The target is a bacterial plasmid maintenance system antidote protein of the XRE family.

Target sequence: MLTTATMKRRPTPPGEMLLEEYLKPAGITQVALAAKMGVPIQRVNGIIAGRRAVTAETAILLSRALGTTPELWLNLQVAVDLWDAQQRMPRGRLVARAHAPAHPAGNPVARSVRRRDR

Starting nanobody binder, numbered sequentially along the chain: EVQLVESGGGLVQTGGSLRLSCTASGSISRFFLMGWYRQVPGTQYELVAGITSLGFTKYEDSVKGRFTISRDNAKNTLYLQMNSLKPEDTGMYYCAGRDAFTLRQSWGQGTQVTVSS

The two are predicted to dock like this:
């Protein structure tokens, strides 16, 4: 389980993990992985480039192709998503709506927590 | 923790053959990548051959066509068939496996291969 107290920098996204720790060491091309998974190359490329999130289906396909668990990929995706969301939110107090206490039926601002990282 | 134990090393003449075995204390199906590494004393380790859970193999250029890596998941054993051996193949050979989940690398203690002229 990752916590904000232990995350000093952006966690490794699943695409970077896939490329650097699985494909490169084993000499597996993105085309070969896509063929094994039965998906278009664009899905693999998009995940590696960070343009596409890992879904449950994709995590299962990765796990079957690489001998991992699906949870490995989903946990990496969750960690990076939390980090990115936290970077968008101001540190400290939540952004308050100017008239929220007088009219509490207003739209709550979707919370983003932004971690201050040097 | 999976322990790896190599065997099958020894002294052989140029042109000869050896078959290395690496037996695991647990299931080798947990390793997405297994391989054989070698070291001549005073040098860095080099990958000789690797095999993935997908069935892909990779060989150092100098051993292509002469060495064959294989794995037998039922016996929890990794093999390296070494043919047409040359003095340059002399070294300590290590079995290694990289866990698919933790990415931790398990190493054997090595087996000596010596190829005489």
């Amino acid at each position: 389980m990752l916590t904000t107290a232990t995350m000093k920098r952006r966690p490794t996204p699943p695409g970077e993990m896939l490329l650097e720790e699985y494909l490169k060491p084993a000499g597996i091309t993105q085309v070969a992985l896509a063929a094994k998974m039965g998906v278009p190359i664009q899905r693999v490329n998009g995940i590696i480039a960070g343009r596409r999130a890992v879904t449950a289906e994709t995590a299962i396909l990765l796990s079957r192709a690489l001998g991992t668990t699906p949870e490995l990929w989903l946990n990496l995706q969750v960690a990076v998503d939390l980090w990115d969301a936290q970077q968008r939110m101001p540190r400290g107090r939540l952004v308050a709506r100017a008239h929220a206490p007088a009219h509490p039926a207003g739209n709550p601002v979707a919370r983003s927590v932004r971690r201050r990282d040097r | 923790e999976v322990q790896l134990v190599e065997s099958g090393g020894g002294l052989v003449q140029t042109g000869g053959s050896l078959r290395l075995s690496c037996t695991a204390s647990g299931s080798i199906s947990r390793f997405f990548l297994m391989g054989w590494y070698r070291q001549v004393p005073g040098t860095q380790y080099e990958l000789v051959a690797g095999i993935t859970s997908l069935g892909f193999t990779k060989y150092e250029d100098s051993v292509k066509g002469r060495f064959t890596i294989s794995r037998d998941n039922a016996k929890n054993t990794l093999y390296l068939q070494m043919n047409s051996l040359k003095p340059e193949d002399t070294g300590m050979y290590y079995c290694a496996g990289r866990d698919a989940f933790t990415l931790r690398q398990s190493w054997g203690q090595g087996t000596q291969v010596t190829v005489s002229s």

Every structure and binding effect described here is computed, and none has been measured.

Q: Does histidine in place of the binder's Leu103 improve predicted recognition of the target?

A: No, predicted recognition worsens. Leu103, in CDR3, lies against Glu21 and Tyr22 on a target helix. The variant has no reliable modelled position, but a polar ring probably suits this spot less well than leucine's flexible hydrocarbon. The starting sequence remains the working design.

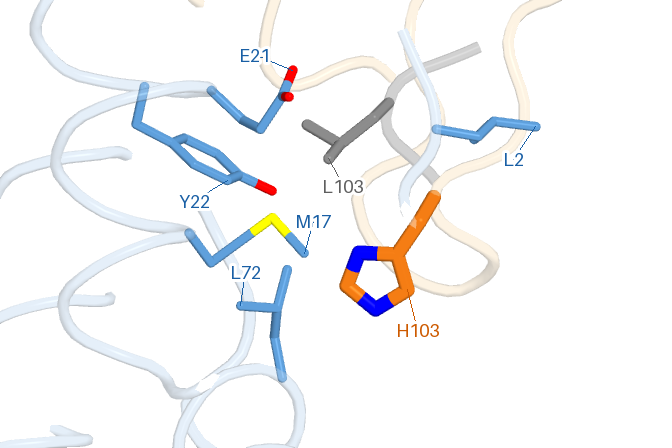
Histidine in place of Leu103 near target Glu21 and Tyr22, with the old side chain gray, the new one orange and target residues blue. Dashes in these pictures mark polar contacts in a single prediction; the description keeps to bonds found in a majority of the models.

Q: True or false: a variant with isoleucine in place of the binder's Leu103 would be predicted to outperform the working design.

A: False, the two would roughly tie. Isoleucine keeps leucine's size and nonpolar character, which may be enough beside target Glu21 and Tyr22, although its own contacts are uncertain. Leucine stays.

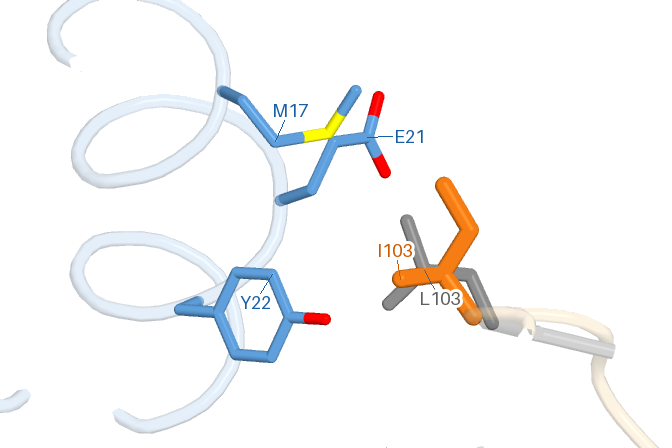
Isoleucine in place of Leu103, with target Met17, Glu21 and Tyr22.

Q: What would you expect asparagine in place of the binder's Phe56 to do to the strength of binding, if anything?

A: Probably weaken it. Phe56, in CDR2, covers the target's Ile28 and Ala32, both nonpolar. No dependable structure emerges for the variant, but a short polar amide would be a poor cover for that patch. The mutation is dropped.

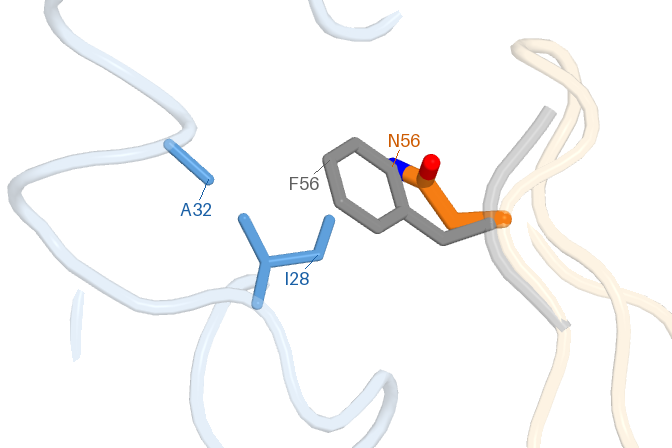
Asparagine in place of Phe56, overlaid on the earlier pose beside target Ile28 and Ala32.

Q: Label the variant with valine in place of the binder's Phe56 as a predicted gain, loss or neutral change for binding.

A: A predicted loss. Valine is nonpolar, yet may be too short to span target Ile28 and Ala32 as the ring does. Its placement is uncertain, but together with the asparagine result this suggests that size matters here. Phe56 is retained.

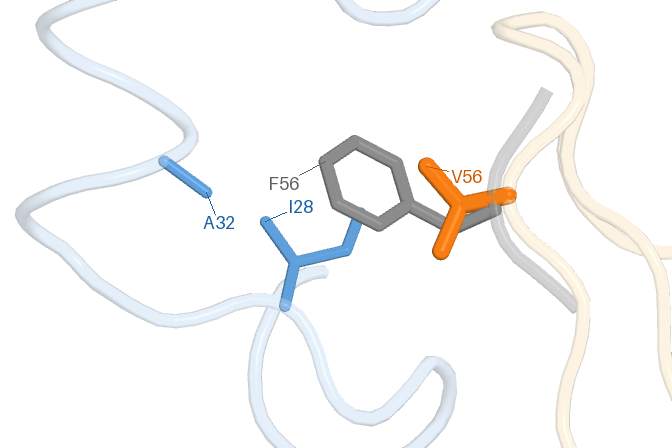
Valine in place of Phe56, superimposed on the earlier pose with target Ile28 and Ala32.

Q: Do tryptophan in place of Lys58 and histidine in place of Ala100 together improve the binder's predicted recognition of the target?

A: No, recognition is predicted to worsen. Lys58, in CDR2, only grazes target Lys24 and Pro25. Ala100, in CDR3, hydrogen-bonds through its backbone to target Tyr22 and sits against Thr68. Either new ring could crowd the interface, but the complex is unresolved and neither mutation can be singled out. Both are discarded.

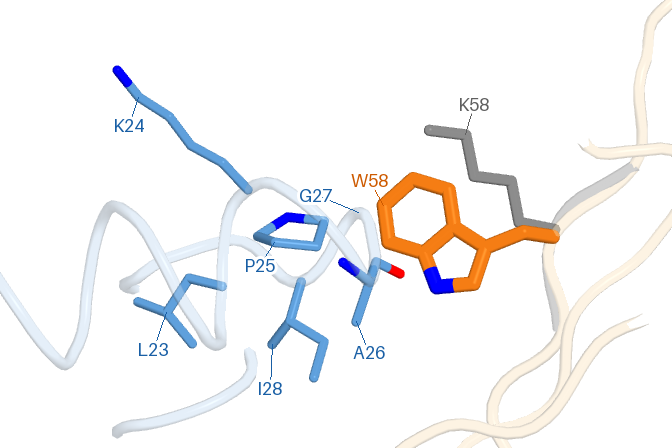
Tryptophan in place of Lys58, overlaid on the earlier pose near target Lys24, Pro25, Ala26 and Gly27.

Q: True or false: with valine in place of Phe32, the binder would be expected to outperform the working design.

A: False, it is expected to underperform. Phe32, in CDR1, rests against the target's Tyr22. The variant cannot be placed with confidence, but valine presumably lacks the reach and broad face to meet that aromatic neighbour. Phenylalanine stays.

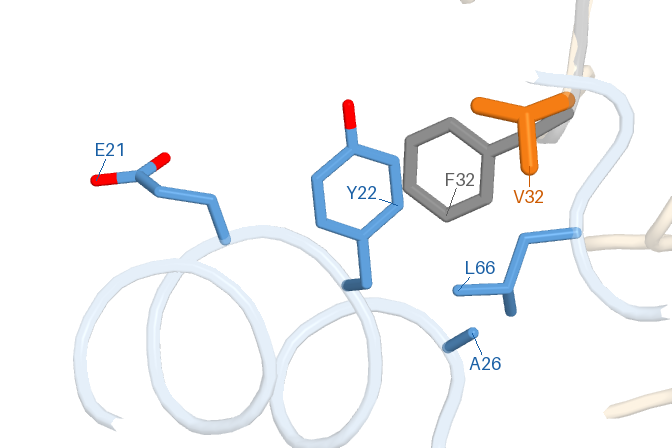
Valine in place of Phe32, set on the earlier pose among target Glu21, Tyr22, Ala26 and Leu66.

Q: What effect, if any, would you expect valine in place of the binder's Leu33 to have on binding strength?

A: It would probably weaken it. Leu33, also in CDR1, makes nonpolar contact with target Pro25 and Ala26. Valine is a carbon shorter and may fall short of these small residues, though no trustworthy model shows this. The working design is unchanged.

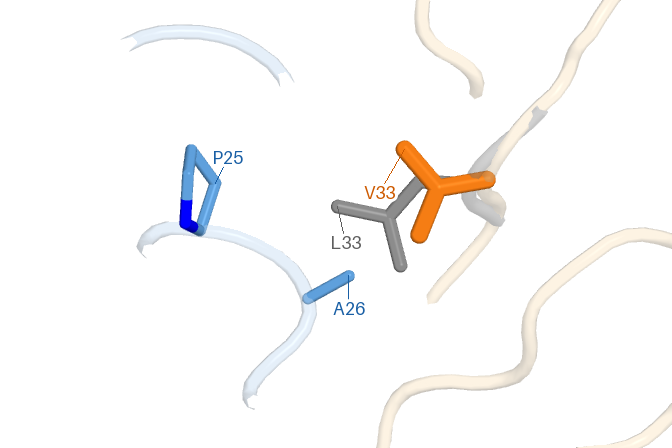
Valine in place of Leu33, overlaid on the earlier pose with target Pro25 and Ala26.

Q: Is glutamine in place of the binder's Leu54 a gain, a loss or neutral for predicted binding?

A: A predicted gain. Leu54, in CDR2, leans on target Lys36 and Ala65. Gln54 keeps Ala65, extends to Leu66 and Gly67, and hydrogen-bonds through its backbone to Lys36. A longer, polar side chain plausibly suits this place, where a target helix gives way to a loop.

Other binder residues shift too. Phe32 adds target Ala26 and Leu66, and Phe56 adds Lys36, while Ala100 loses Thr68 and Phe101 loses Leu72. The benefit may therefore come partly from a resettling of the whole interface. Gln54 enters the working design.

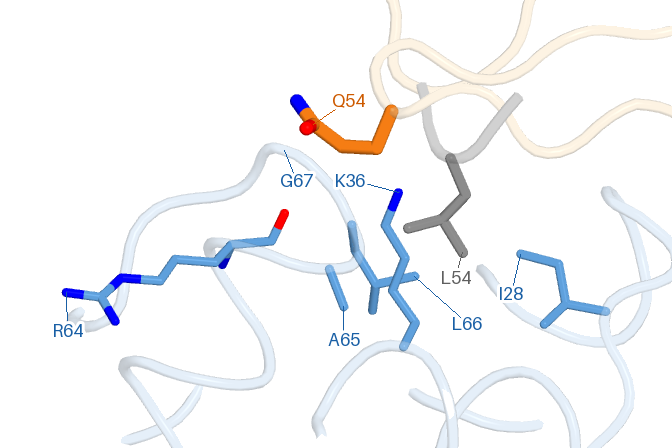
Glutamine in place of Leu54, with target Lys36, Ala65, Leu66 and Gly67.

Q: Does the binder recognize the target better, in prediction, with valine in place of Phe32 and histidine in place of Phe101?

A: No, predicted recognition worsens sharply. Phe32 now touches target Tyr22, Ala26 and Leu66, and Phe101, in CDR3, lies along the target loop at Thr68 and Thr69. Val32 has already done poorly alone and likely contributes, but histidine's share is unknown and the new contacts are uncertain. Neither is kept.

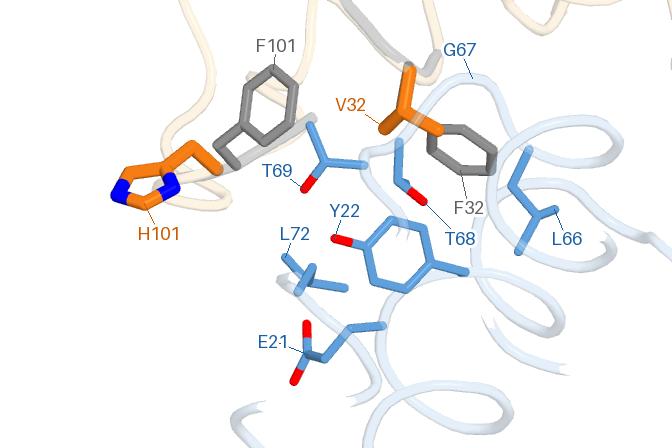
Valine in place of Phe32 and histidine in place of Phe101, on the earlier pose near target Tyr22, Leu66, Thr68 and Thr69.

Q: True or false: a binder with glutamate in place of Phe32 and tyrosine in place of Phe101 would be predicted to beat the working design.

A: False, it would fall far behind. Glutamate would bring a charge to the largely nonpolar patch of target Tyr22, Ala26 and Leu66, while tyrosine only adds a hydroxyl to the ring beside Thr68 and Thr69. Glutamate is the likelier cause, but this step neither separates the two nor yields a credible complex. Both are dropped.

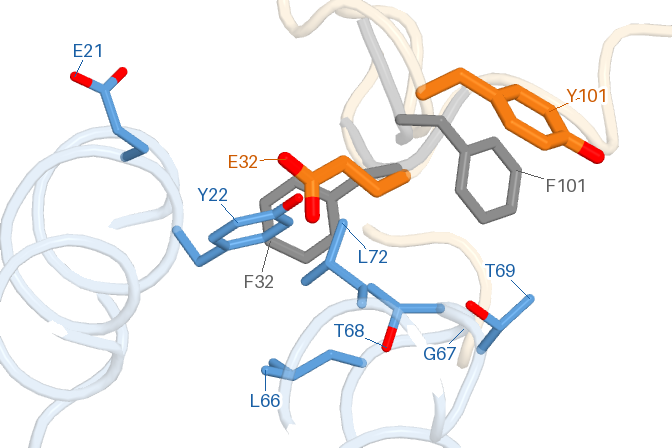
Glutamate in place of Phe32 and tyrosine in place of Phe101, on the earlier pose with target Tyr22, Leu66, Thr68 and Thr69.

Q: What would you expect alanine in place of Leu33 and threonine in place of Arg98 to do to the binder's hold on the target?

A: Probably weaken it greatly. Leu33 covers target Pro25 and Ala26, and Arg98, in CDR3, forms a salt bridge with target Glu21. Alanine offers little nonpolar surface, and threonine is short and uncharged. Either change could be responsible, and the variant's arrangement is in doubt. The working design stands.

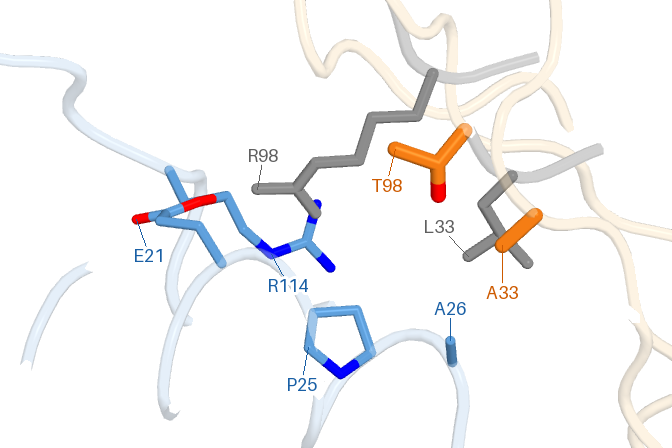
Alanine in place of Leu33 and threonine in place of Arg98, with target Glu21, Pro25 and Ala26.

Q: Label tyrosine in place of the binder's Ser53 as gain, loss or neutral with respect to predicted binding.

A: A large predicted loss. Ser53, in CDR2, hydrogen-bonds to the backbone of target Leu66. Tyrosine carries its hydroxyl much farther out, on a bulky ring, so it may both miss the bond and crowd the site. No firm structure confirms this. Serine stays.

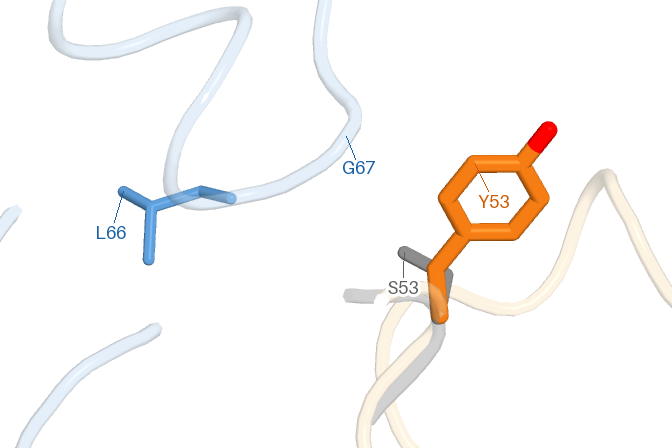
Tyrosine in place of Ser53, superimposed on the earlier pose beside target Leu66 and Gly67.

Q: Do methionine in place of the binder's Arg98 and valine in place of its Phe101 confer better predicted recognition?

A: No, predicted recognition is far worse. Methionine is long but has no charge to pair with target Glu21, and valine offers less surface to Thr68 and Thr69. The missing salt bridge is a plausible cause, although the mutations come together and the variant has no settled position. Neither is carried forward.

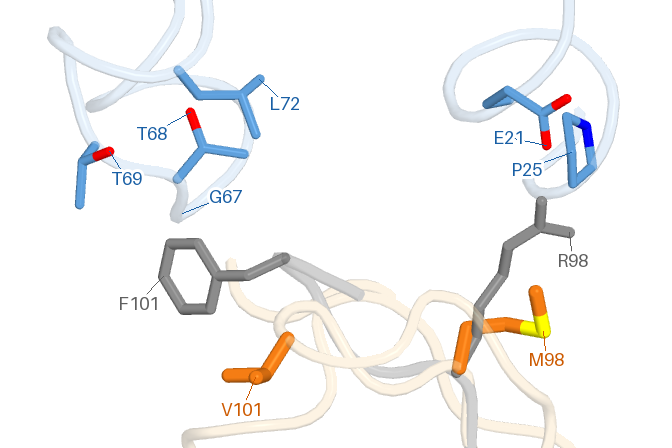
Methionine in place of Arg98 and valine in place of Phe101, on the earlier pose near target Glu21, Thr68 and Thr69.

Q: True or false: histidine in place of the binder's Arg98 would give stronger predicted binding than the working design.

A: False, predicted binding is much weaker. This step changes the salt bridge partner of target Glu21 and nothing else. Histidine is shorter than arginine and mostly uncharged at neutral pH. The modelled complex is unreliable, but the result suggests that this position needs reach and a positive charge. Arg98 remains.

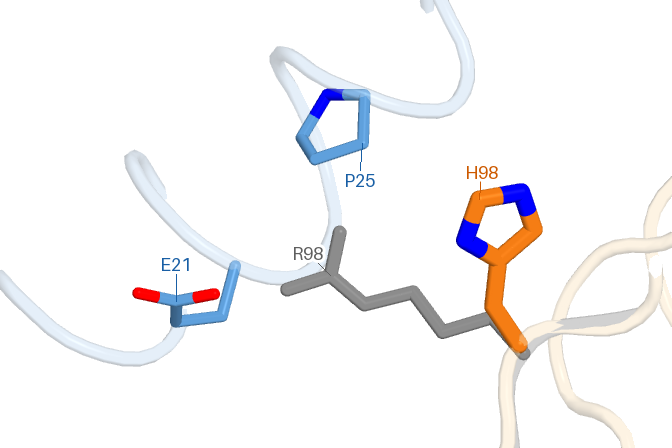
Histidine in place of Arg98, overlaid on the earlier pose with target Glu21 and Pro25.

Q: How would you expect binding strength to respond to tyrosine in place of both Arg98 and Leu103 in the binder?

A: It would probably drop steeply. Both original residues meet target Glu21, and Leu103 also meets Tyr22. The pair of mutations removes the positive charge and brings two large rings to one stretch of helix. With no convincing placement, their effects cannot be told apart. Both are set aside.

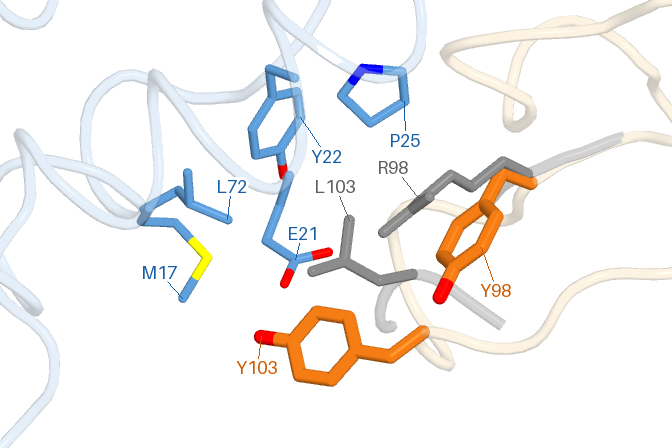
Tyrosine in place of Arg98 and of Leu103, on the earlier pose beside target Glu21, Tyr22 and Pro25.

Q: Is tyrosine in place of the binder's Leu103, on its own, a predicted gain, loss or neutral change?

A: A large predicted loss, even with Arg98 present. The new contacts are unknown, but histidine and tyrosine both do worse here while isoleucine ties. The spot beside target Glu21 and Tyr22 seems to prefer a medium aliphatic side chain to a polar ring. Leu103 is kept.

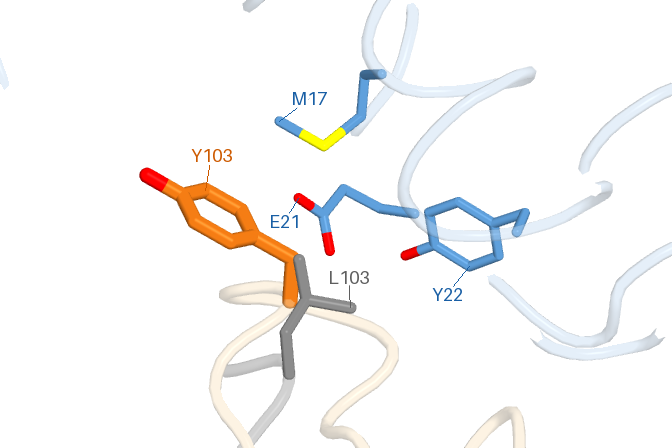
Tyrosine in place of Leu103, with target Met17, Glu21 and Tyr22.

Q: Does threonine in place of the binder's Lys58 improve predicted recognition of the target?

A: Yes, predicted recognition improves. In the working design Lys58 lies against target Gly27, whereas Thr58 meets Ala26. Binder Arg98 also gains a hydrogen bond to the backbone of target Glu21. Threonine may let the binder sit more snugly against this helix, though such small contact changes explain the gain only in part. Thr58 joins Gln54 in the working design.

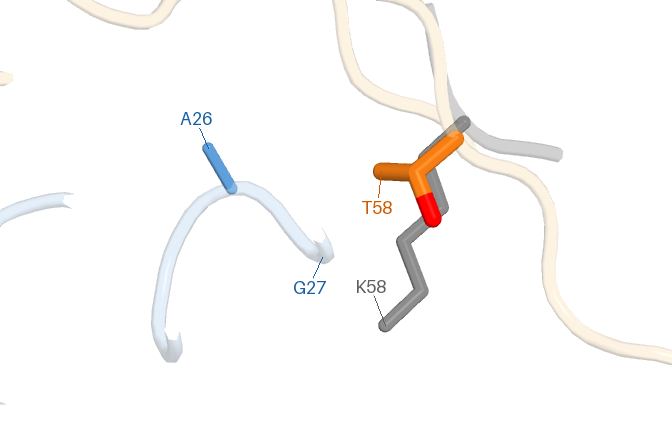
Threonine in place of Lys58, beside target Ala26 and Gly27.

Q: True or false: with asparagine in place of Phe101, the binder would be predicted to outperform the working design.

A: True, it is predicted to outperform it. Phe101 at this point touches target Thr68, Thr69 and Leu72. Asn101 gives up Leu72, stays against Thr68 and hydrogen-bonds to the backbone of Thr69. A small amide seems well matched to the polar groups of this loop. Elsewhere, binder Phe32 picks up target Ile28, Ala100 regains Thr68, and Gln54 lets go of Gly67. Asn101 is carried forward.

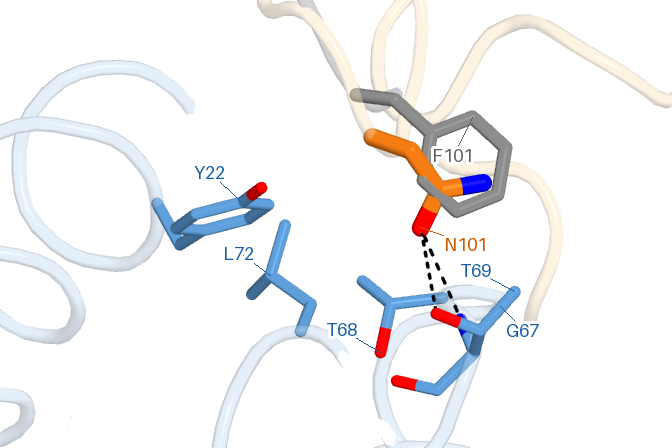
Asparagine in place of Phe101, with target Thr68, Thr69 and Leu72.

Q: What would you expect tryptophan in place of the binder's Phe56 and arginine in place of its Thr58 to do to binding strength, if anything?

A: Probably strengthen it. Phe56 touches target Ile28, Ala32 and Lys36, and Trp56 keeps Ile28 and Lys36. Where Thr58 meets only Ala26, Arg58 lies along Ala26 and Gly27 and hydrogen-bonds to the backbone of target Lys24 and Pro25. Carbonyls at the end of a helix are natural partners for arginine, which may explain part of the gain, but neither mutation is tested alone. Binder Phe32 loses target Ile28, and Arg98 loses its bond to the Glu21 backbone. Both mutations are adopted.

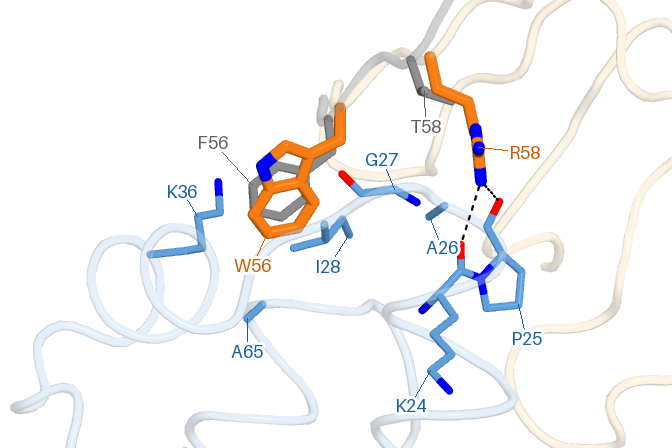
Tryptophan in place of Phe56 and arginine in place of Thr58, with target Lys24, Pro25, Ala26, Gly27, Ile28 and Lys36.

The best design overall carries Gln54, Trp56, Arg58 and Asn101. It is predicted to bind far better than the starting nanobody, and its interface is modelled with confidence.

Final sequence: EVQLVESGGGLVQTGGSLRLSCTASGSISRFFLMGWYRQVPGTQYELVAGITSQGWTRYEDSVKGRFTISRDNAKNTLYLQMNSLKPEDTGMYYCAGRDANTLRQSWGQGTQVTVSS

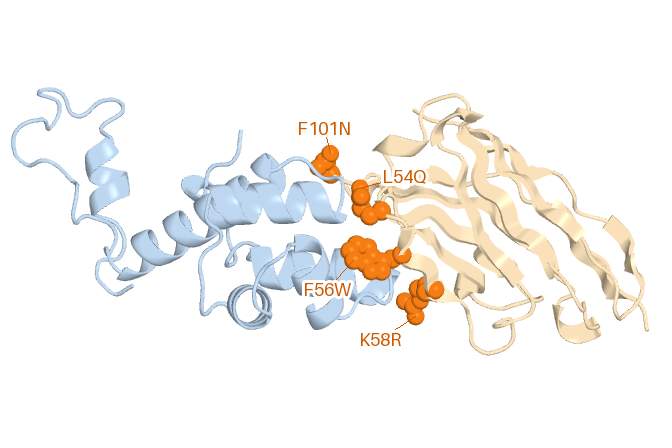
The whole final complex, with the target pale blue, the binder pale orange and the side chains that differ from the start as orange spheres.

The predictions favor a binder with a nonpolar centre. That means an aromatic ring at position 32 against target Tyr22, Ala26 and Leu66, leucine at 33 over Pro25 and Ala26, a large aromatic at 56 against Ile28 and Lys36, and leucine or isoleucine at 103 beside Glu21 and Tyr22.

Around that centre they favor well-placed polar groups. Binder Arg98 pairs with target Glu21, the Ala100 backbone bonds to Tyr22, and Gln54 lies along Ala65 and Leu66. Asn101 makes hydrogen bonds to Thr69, including its backbone. At binder position 58, threonine improves on lysine, and arginine, tried only with Trp56, reaches the backbone of target Lys24 and Pro25.

They argue against smaller side chains at binder positions 32, 33 and 56, polar rings at 103, a bulky replacement for Ser53, and giving up the positive charge at 98.